Client: How does a binder grip a surface that mixes greasy side chains with histidines and charged groups? My target is a Cyanovirin-N domain-containing protein from Claviceps, and my starting design is an 81-residue minibinder.

Target sequence: MHALSLLALLLPFVAADKHRQCDCMSWTQKSGWIHNPDLTHWVCHVYYKEVHYQSRFDKDTGRCVVDGDWKIKGQDWEDACVREGQAGYLLLDDQGNHADLKSYKVDAATGDCKY

Starting design: QTFEEIVAETLRNIKNQEKQFVKTAYKIYEKKVKGASKKEKKEAEKEFKEALKFIDRHFKNVKKRFKKKVKKARKELKKLQ

This is the structural model for those sequences.
Amino acid sequence: MHALSLLALLLPFVAADKHRQCDCMSWTQKSGWIHNPDLTHWVCHVYYKEVHYQSRFDKDTGRCVVDGDWKIKGQDWEDACVREGQAGYLLLDDQGNHADLKSYKVDAATGDCKY
Amino acid sequence: QTFEEIVAETLRNIKNQEKQFVKTAYKIYEKKVKGASKKEKKEAEKEFKEALKFIDRHFKNVKKRFKKKVKKARKELKKLQ
């Protein structure tokens, strides 16, 4: 294998911090680590206010998906999962309005993104 | 679209989203108290007040983070002059 072939294998990793879809994983003592579609929906919704306004929550996959040329920066996504999960979040309905009055918290969170 | 126009539009969107959350909270509250017992009405009122407090704190934090980013961006723009 030539050195150029190894560099070609590394190119996807350079682009890996910019993704088309992401979800949040969260941890509590009761649940352990789980994929958290409710937190993902919340983070996806609030992302419009600070970073990106072309994202949408896909209820079938439980992921925040971007269309067009925009990509999600993996570190920004993970930071938002942690911040919003620990500060508290609301459940959202399909219209992006909150579905319940109760807020929810998690003890830890991380991002999980795919290209 | 200019930098300052983007800033103004973003602040309007944050304000409008907060208003929509408040309206939705009130609609959920009204639905919960319709035909409810005195105990259920008291519980719904507590939940509603807590939701309004959460919404207020959340959107204050959103505005605070955005304004900090705007201030930093303005400083960077001045360096380019």

Consultant: It has to cover the hydrophobic groups while leaving polar ones with a partner or with water. All structures and binding effects here are computed, not measured.

Two binder helices face the site. On the first, Phe21 lies against target Trp42, His45, Leu90, Leu92 and His98. On the second, Phe54 covers target Trp42, Gly88 through Leu90 and Ser103, while binder Arg65 forms salt bridges with target Glu50 and Glu84.

Client: With that as the baseline, what does Ala25Asn/Arg65Gln do to the binder?

Consultant: It underperforms badly in silico. The baseline has a backbone hydrogen bond from Ala25 to target His98, and glutamine lacks the charge behind the salt bridges of binder Arg65. The variant has no reliable modelled placement, and the two effects cannot be separated.

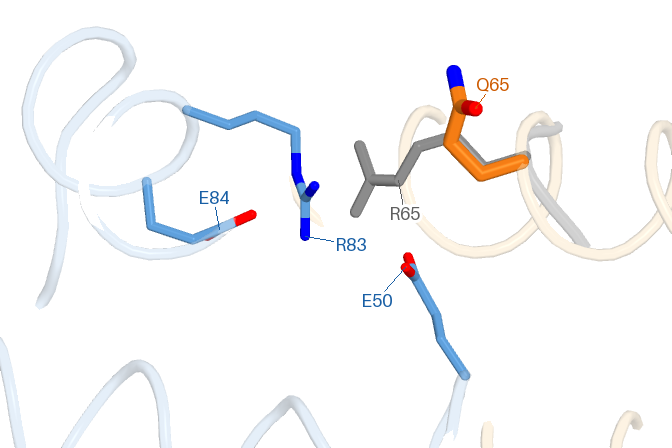
Arg65Gln overlaid on the earlier pose, with the old side chain gray, the new one orange, and target Glu50, Arg83 and Glu84 blue. Only one of the repeated predictions is pictured each time, with dashes for its possible hydrogen bonds; the description keeps to bonds found in a majority of the models.

Client: And Glu47Arg/Arg65Gln?

Consultant: This variant comes out behind in the prediction. Binder Glu47 touches target Leu101 near the like-charged Asp100, so arginine might relieve repulsion, but the second change removes a partner for the target's glutamates. The binding geometry is too uncertain to check either idea.

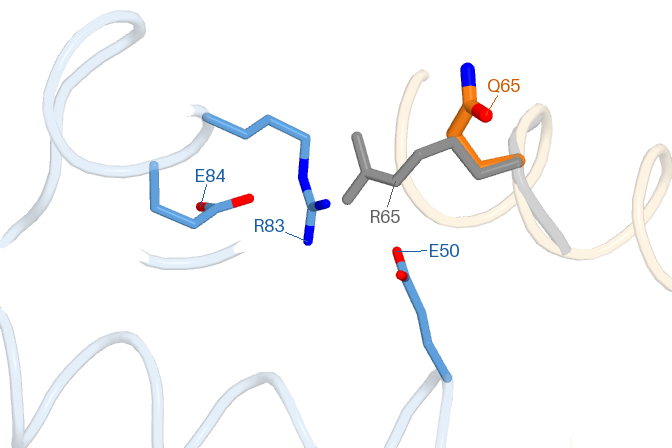
Arg65Gln overlaid on the earlier pose, near target Glu50, Arg83 and Glu84.

Client: What about Gln20Leu, on the first helix?

Consultant: It is predicted to be neutral, so the baseline stands. Glutamine hydrogen-bonds to target Asn97, whereas leucine rests against it, apparently an even trade.

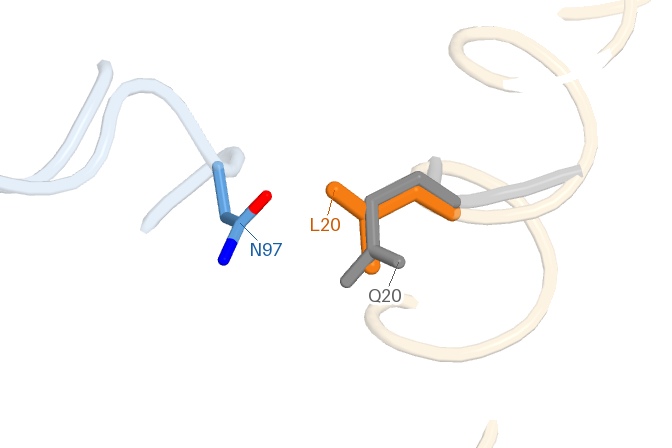
Gln20Leu beside target Asn97.

Client: How does Ala25Gly fare?

Consultant: It outperforms the baseline in silico and replaces it. The backbone hydrogen bond to target His98 survives, and binder Phe48 now reaches target Leu101, although binder Thr24 loses target His98 and binder Arg65 loses target Glu50. Glycine usually destabilizes a helix, so the extra room may be what pays here.

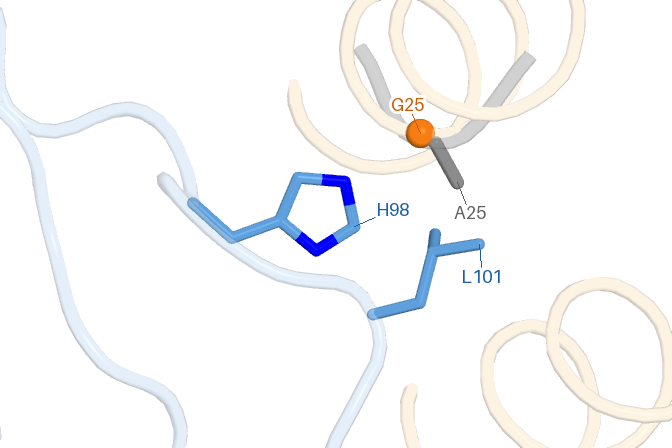
Ala25Gly with target His98 and Leu101.

Client: What happens with Thr10Ile/Thr24Ser/Gly25Ser/Ala51Ile?

Consultant: The set is predicted to be beneficial and becomes the baseline. Binder Ile10 meets target His52, where threonine only grazed target Glu50. Both new serines hydrogen-bond to target His98, Ser24 to its backbone. On the second helix, Ile51 extends alanine's contact with target Leu101 to His98 and Lys102.

Binder Arg65 regains target Glu50, while binder Lys32 loses its salt bridge to target Asp100. A closer fit around target His98 may explain the gain, but no single change can take the credit.

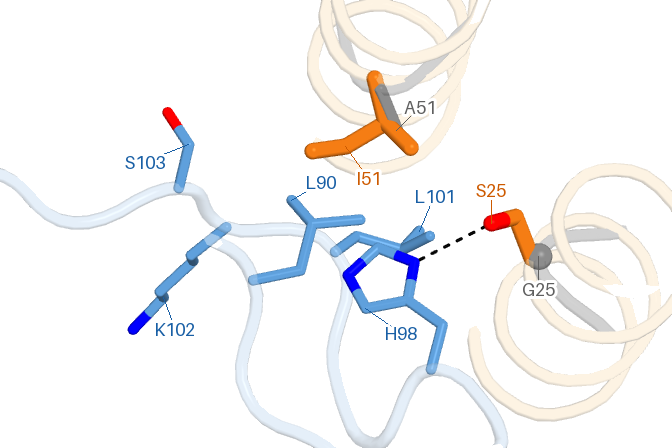
Ala51Ile and Gly25Ser near target His98, Leu101 and Lys102, with the old binder overlaid on the new pose.

Client: And Phe66Leu, on the second helix?

Consultant: The prediction is about level, and phenylalanine stays. It only brushes target Leu10, and leucine finds no lasting contact, as fits a peripheral position. The bridge from binder Arg65 to target Glu50 disappears at no evident cost.

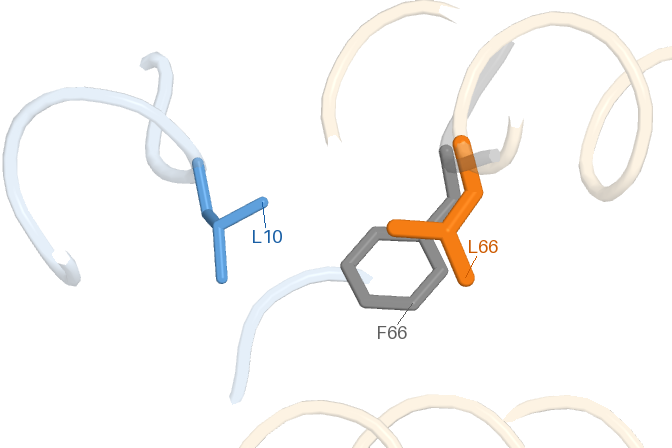
Phe66Leu with target Leu10.

Client: What does Phe21Val/Ala73Ile give?

Consultant: It is predicted to be strongly deleterious. Binder Phe21 lies against target Trp42, His45, Leu92 and His98, whereas valine scarcely reaches Leu90 and His98. Binder position 73 merely trades target Leu9 for Leu10, so an underfilled hydrophobic patch is the likelier cause, though neither change is isolated.

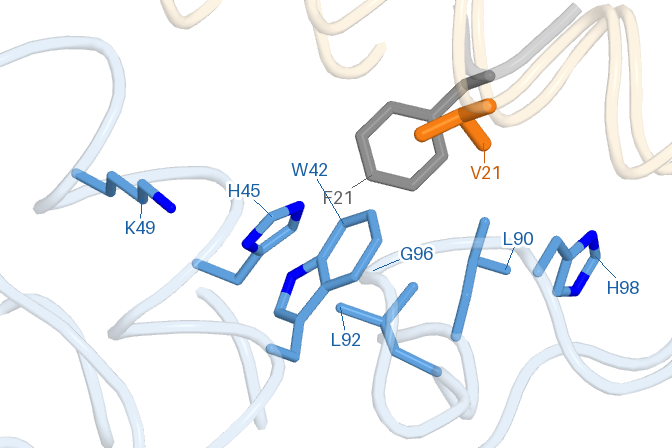
Phe21Val among target Trp42, His45, Leu90, Leu92 and His98.

Client: How about Phe21Leu/Ile28Val?

Consultant: This pair comes out ahead in the prediction and is carried forward. Binder Leu21 keeps target Trp42 and His98 while giving up His45 and Leu92. Binder Val28 keeps target Asp100 and Leu101 but leaves His98 and Ala99. Meanwhile, binder Gln20 gains hydrogen bonds to the backbone of target Gln95 and Gly96. Modest trimming may let the helix settle, with leucine still long enough to reach the patch.

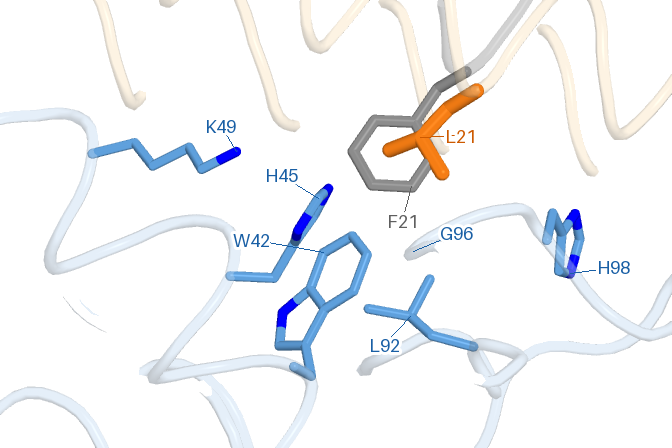
Phe21Leu among target Trp42, His45, Leu92 and His98.

Client: What comes of Gln17Leu/Tyr29Met/Glu47Leu/Glu76Asp?

Consultant: It falls far behind in the prediction, with no trustworthy bound arrangement. In the baseline, binder Gln17 hydrogen-bonds to the backbone of target His45, which a leucine side chain cannot do. Binder Tyr29 and Glu47 border target Leu101, and binder Glu76 touches target Leu9. Any of these changes could contribute.

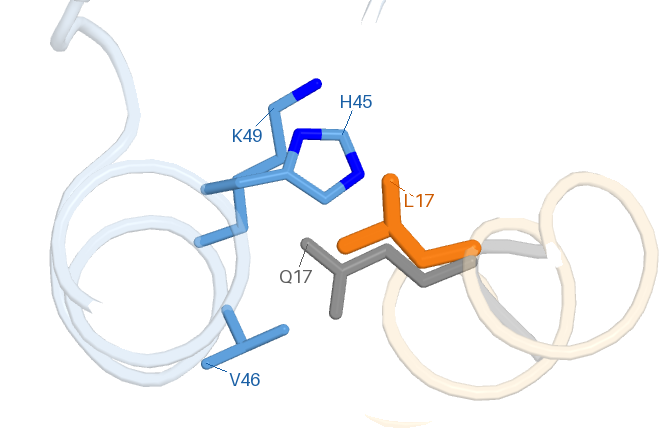
Gln17Leu overlaid on the earlier pose, near target His45, Val46 and Lys49.

Client: And Ile6Arg/Gln17Phe, both on the first helix?

Consultant: The variant outperforms in silico, making it the new baseline. Binder position 6 exchanges contact with target Leu7 for a hydrogen bond to the backbone of target Val51. Binder Phe17 gives up glutamine's hydrogen bond but spreads across target His45, Val46 and Glu50, a surface that may suit a broad ring.

Binder His58 also gains a hydrogen bond to target Glu84, and binder Arg65 gains one to target Tyr47 while losing its bridge to Glu50. Either change could be responsible.

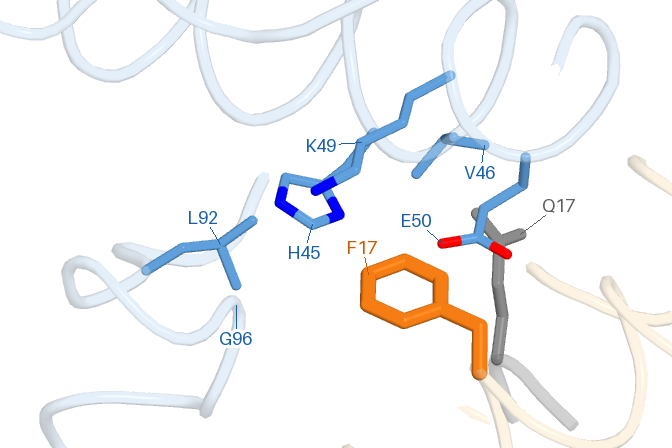
Gln17Phe against target His45, Val46 and Glu50.

Client: What is the outcome for Ser25Ala/Phe54Ile?

Consultant: It underperforms by a wide margin in silico. Alanine loses the serine's hydrogen bond to target His98. Binder Phe54 spans target Gly88, Tyr89, Leu90 and Ser103, of which isoleucine retains only Leu90, and the binder shifts position. A branched side chain probably substitutes poorly for that flat ring, though the missing hydroxyl may also matter.

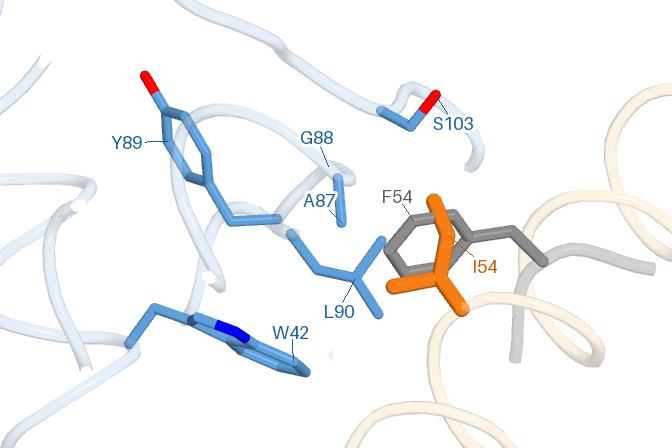
Phe54Ile with target Gly88, Tyr89, Leu90 and Ser103.

Client: What about Leu21Val/Phe54Ser?

Consultant: The predicted effect is severely deleterious. Binder Leu21 sits against target Trp42, Leu90 and His98, beside the stretch covered by binder Phe54. Valine and serine make only glancing contacts, so shrinking both plausibly hollows out the hydrophobic center of the interface.

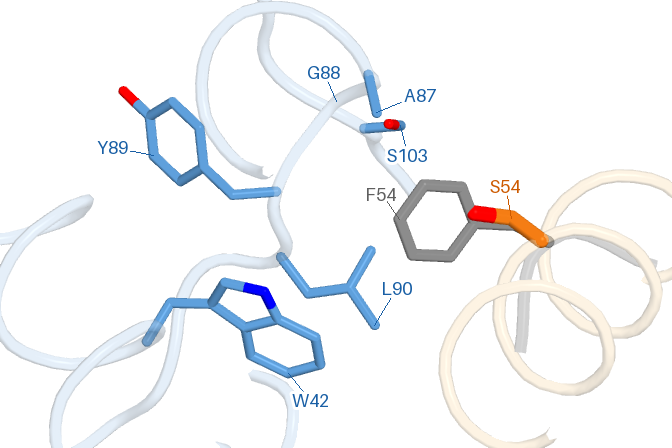
Phe54Ser with target Gly88, Tyr89, Leu90 and Ser103.

Client: How does Gln20Thr/Val28Trp/Phe54His/His58Trp compare?

Consultant: It comes out far behind in the prediction and cannot be placed with confidence. The changes disturb the binder's hydrogen-bonding partners for target Gln95 through Asn97 and Glu84, put a more polar ring beside target Leu90, and add bulk near target Asp100 and Leu101. Crowding and lost bonds are both possible explanations.

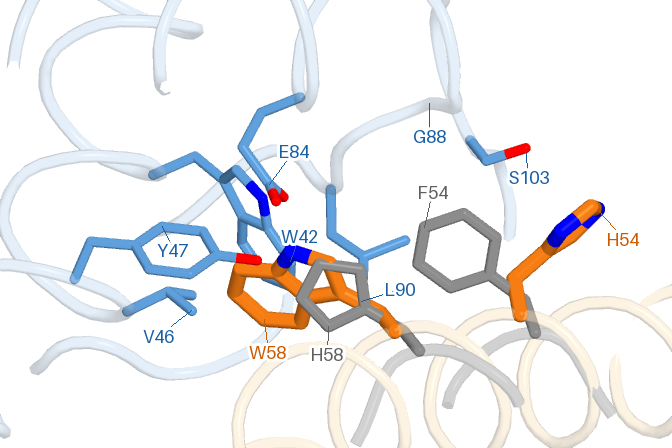
Phe54His and His58Trp overlaid on the earlier pose, near target Trp42, Glu84 and Leu90.

Client: And Glu47Gly/Arg65Ser?

Consultant: That variant underperforms in silico. Glycine nearly abandons the glutamate's contact with target Leu101. Serine holds no persistent contact, whereas arginine hydrogen-bonds to target Tyr47, lies along Arg83 and pairs with Glu84. Lost reach and charge may account for this, as may a helix loosened by glycine.

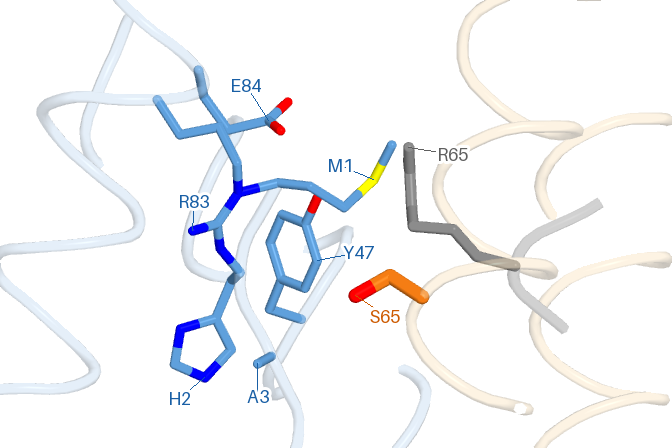
Arg65Ser with target Tyr47, Arg83 and Glu84.

Client: What does Ala44Ile do, on the second helix?

Consultant: It is neutral in the prediction and is not kept. Either side chain just skims target Leu101, so the added bulk seems to find little to cover, and binder Glu47 loses its contact with that leucine.

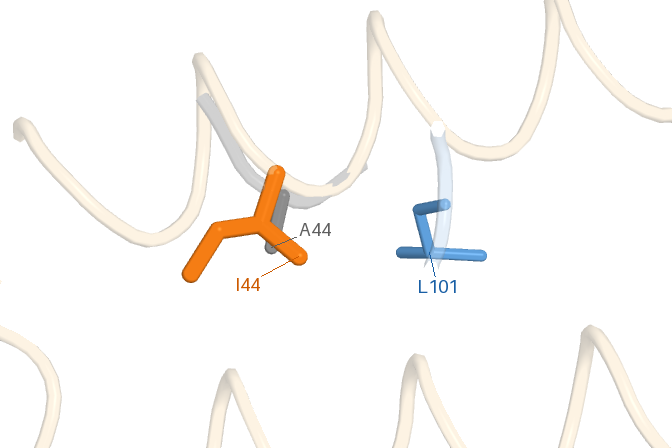
Ala44Ile near target Leu101.

Client: How about Phe17Gln/Arg65Tyr?

Consultant: Together they are predicted to be highly deleterious. Binder Gln17 hydrogen-bonds to target His45 and still touches Val46 and Glu50. Binder Tyr65 leans on target Tyr47 but lacks arginine's hydrogen bond and its salt bridge to target Glu84. The new polar contacts apparently cannot make up for losing both phenylalanine and arginine.

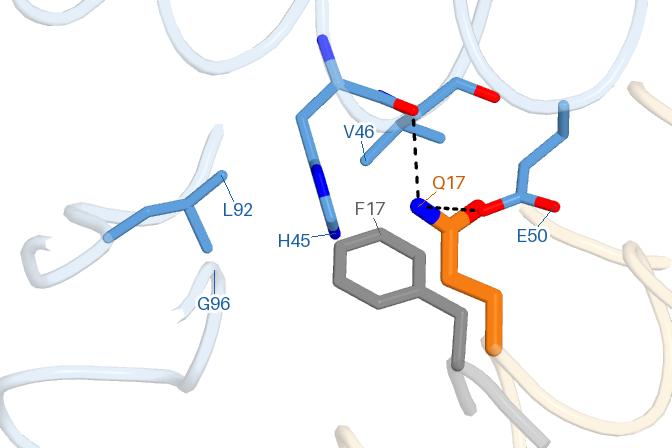
Phe17Gln beside target His45, Val46 and Glu50.

Client: What happens with Asn13His/Ser25Gln/Phe59Tyr/Arg65Lys?

Consultant: It underperforms heavily in silico, leaving no dependable structure of the complex. In the baseline, binder Asn13 and Ser25 hydrogen-bond to target Tyr53 and His98 respectively, while binder Phe59 has no regular target contact. Lysine preserves the charge of binder Arg65, so charge there is not enough to carry this set. Glutamine might crowd target His98, but that is conjecture.

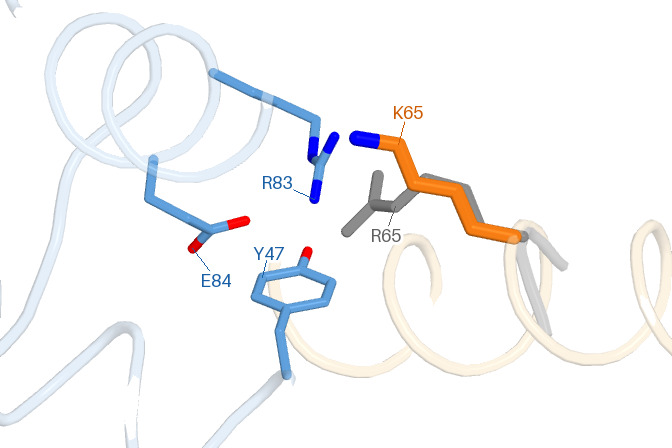
Arg65Lys overlaid on the earlier pose, near target Tyr47, Arg83 and Glu84.

Client: And Val28Met?

Consultant: Methionine comes out behind in the prediction. It retains valine's contacts with target Asp100 and Leu101 and adds His98 and Ala99, so the contacts alone do not explain the result. Isoleucine touched the same residues, and its replacement belonged to a favorable pair, hinting that a compact side chain fits better.

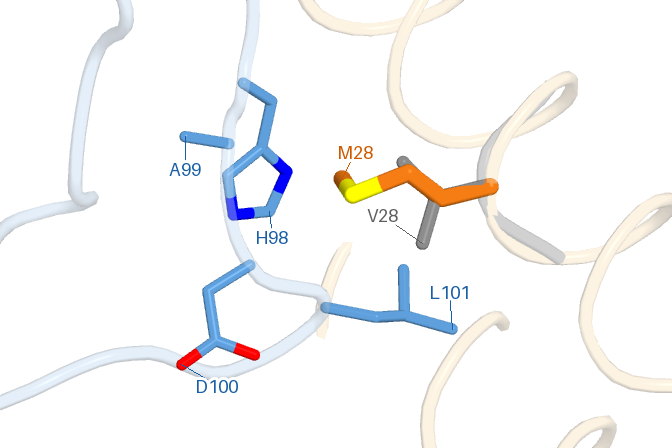
Val28Met beside target His98 through Leu101, with the old binder overlaid on the new pose.

Client: What does His58Tyr/Arg65Ala give?

Consultant: It is predicted to be very deleterious, and its position on the target is unresolved. Binder His58 rests on target Trp42 and hydrogen-bonds to Glu84, the same glutamate that binder Arg65 pairs with. Replacing both partners of that carboxylate may undo this polar cluster.

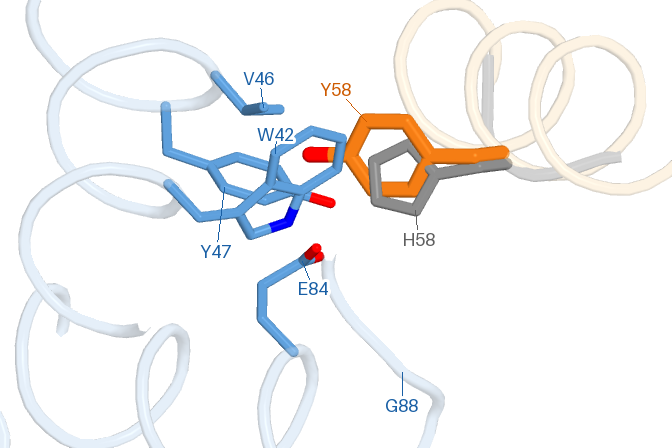
His58Tyr overlaid on the earlier pose, near target Trp42, Tyr47 and Glu84.

Client: Which design is best overall?

Consultant: The baseline established by Ile6Arg/Gln17Phe, which comes out far ahead of the start in the prediction. Altogether it carries Ile6Arg/Thr10Ile/Gln17Phe/Phe21Leu/Thr24Ser/Ala25Ser/Ile28Val/Ala51Ile.

Final design: QTFEERVAEILRNIKNFEKQLVKSSYKVYEKKVKGASKKEKKEAEKEFKEILKFIDRHFKNVKKRFKKKVKKARKELKKLQ

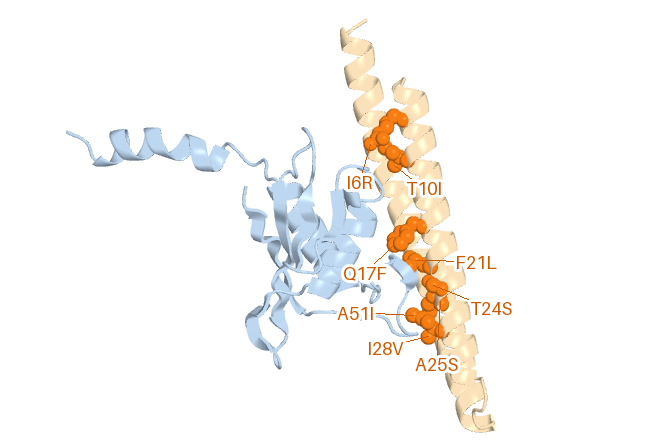
The final complex, with the target pale blue, the binder pale orange and side chains that differ from the start as orange spheres.

Client: So what does this target want from a binder?

Consultant: The predictions favor a hydrophobic center with carefully sized side chains. That means binder Leu21 against target Trp42, Leu90 and His98, binder Phe54 across target Gly88 through Leu90, and binder Phe17 over target His45 and Val46. Around target Leu101, they favor isoleucine at binder position 51 and a compact valine at 28.

They also favor polar partners around that center: small serines at binder positions 24 and 25 for target His98, binder Arg6 for the backbone of target Val51, and binder His58 and Arg65 for target Glu84. Binder Gln20 bonds to target Gln95 through Asn97, although leucine is neutral there in the starting design.

The predictions argue against shrinking binder position 21 to valine, replacing Phe54 or Arg65, and putting long side chains at 25 or 28. The changes at peripheral positions 44 and 66 offer no computed gain. Most of these preferences come from combined changes, so the pattern is better supported than any one residue's share in it.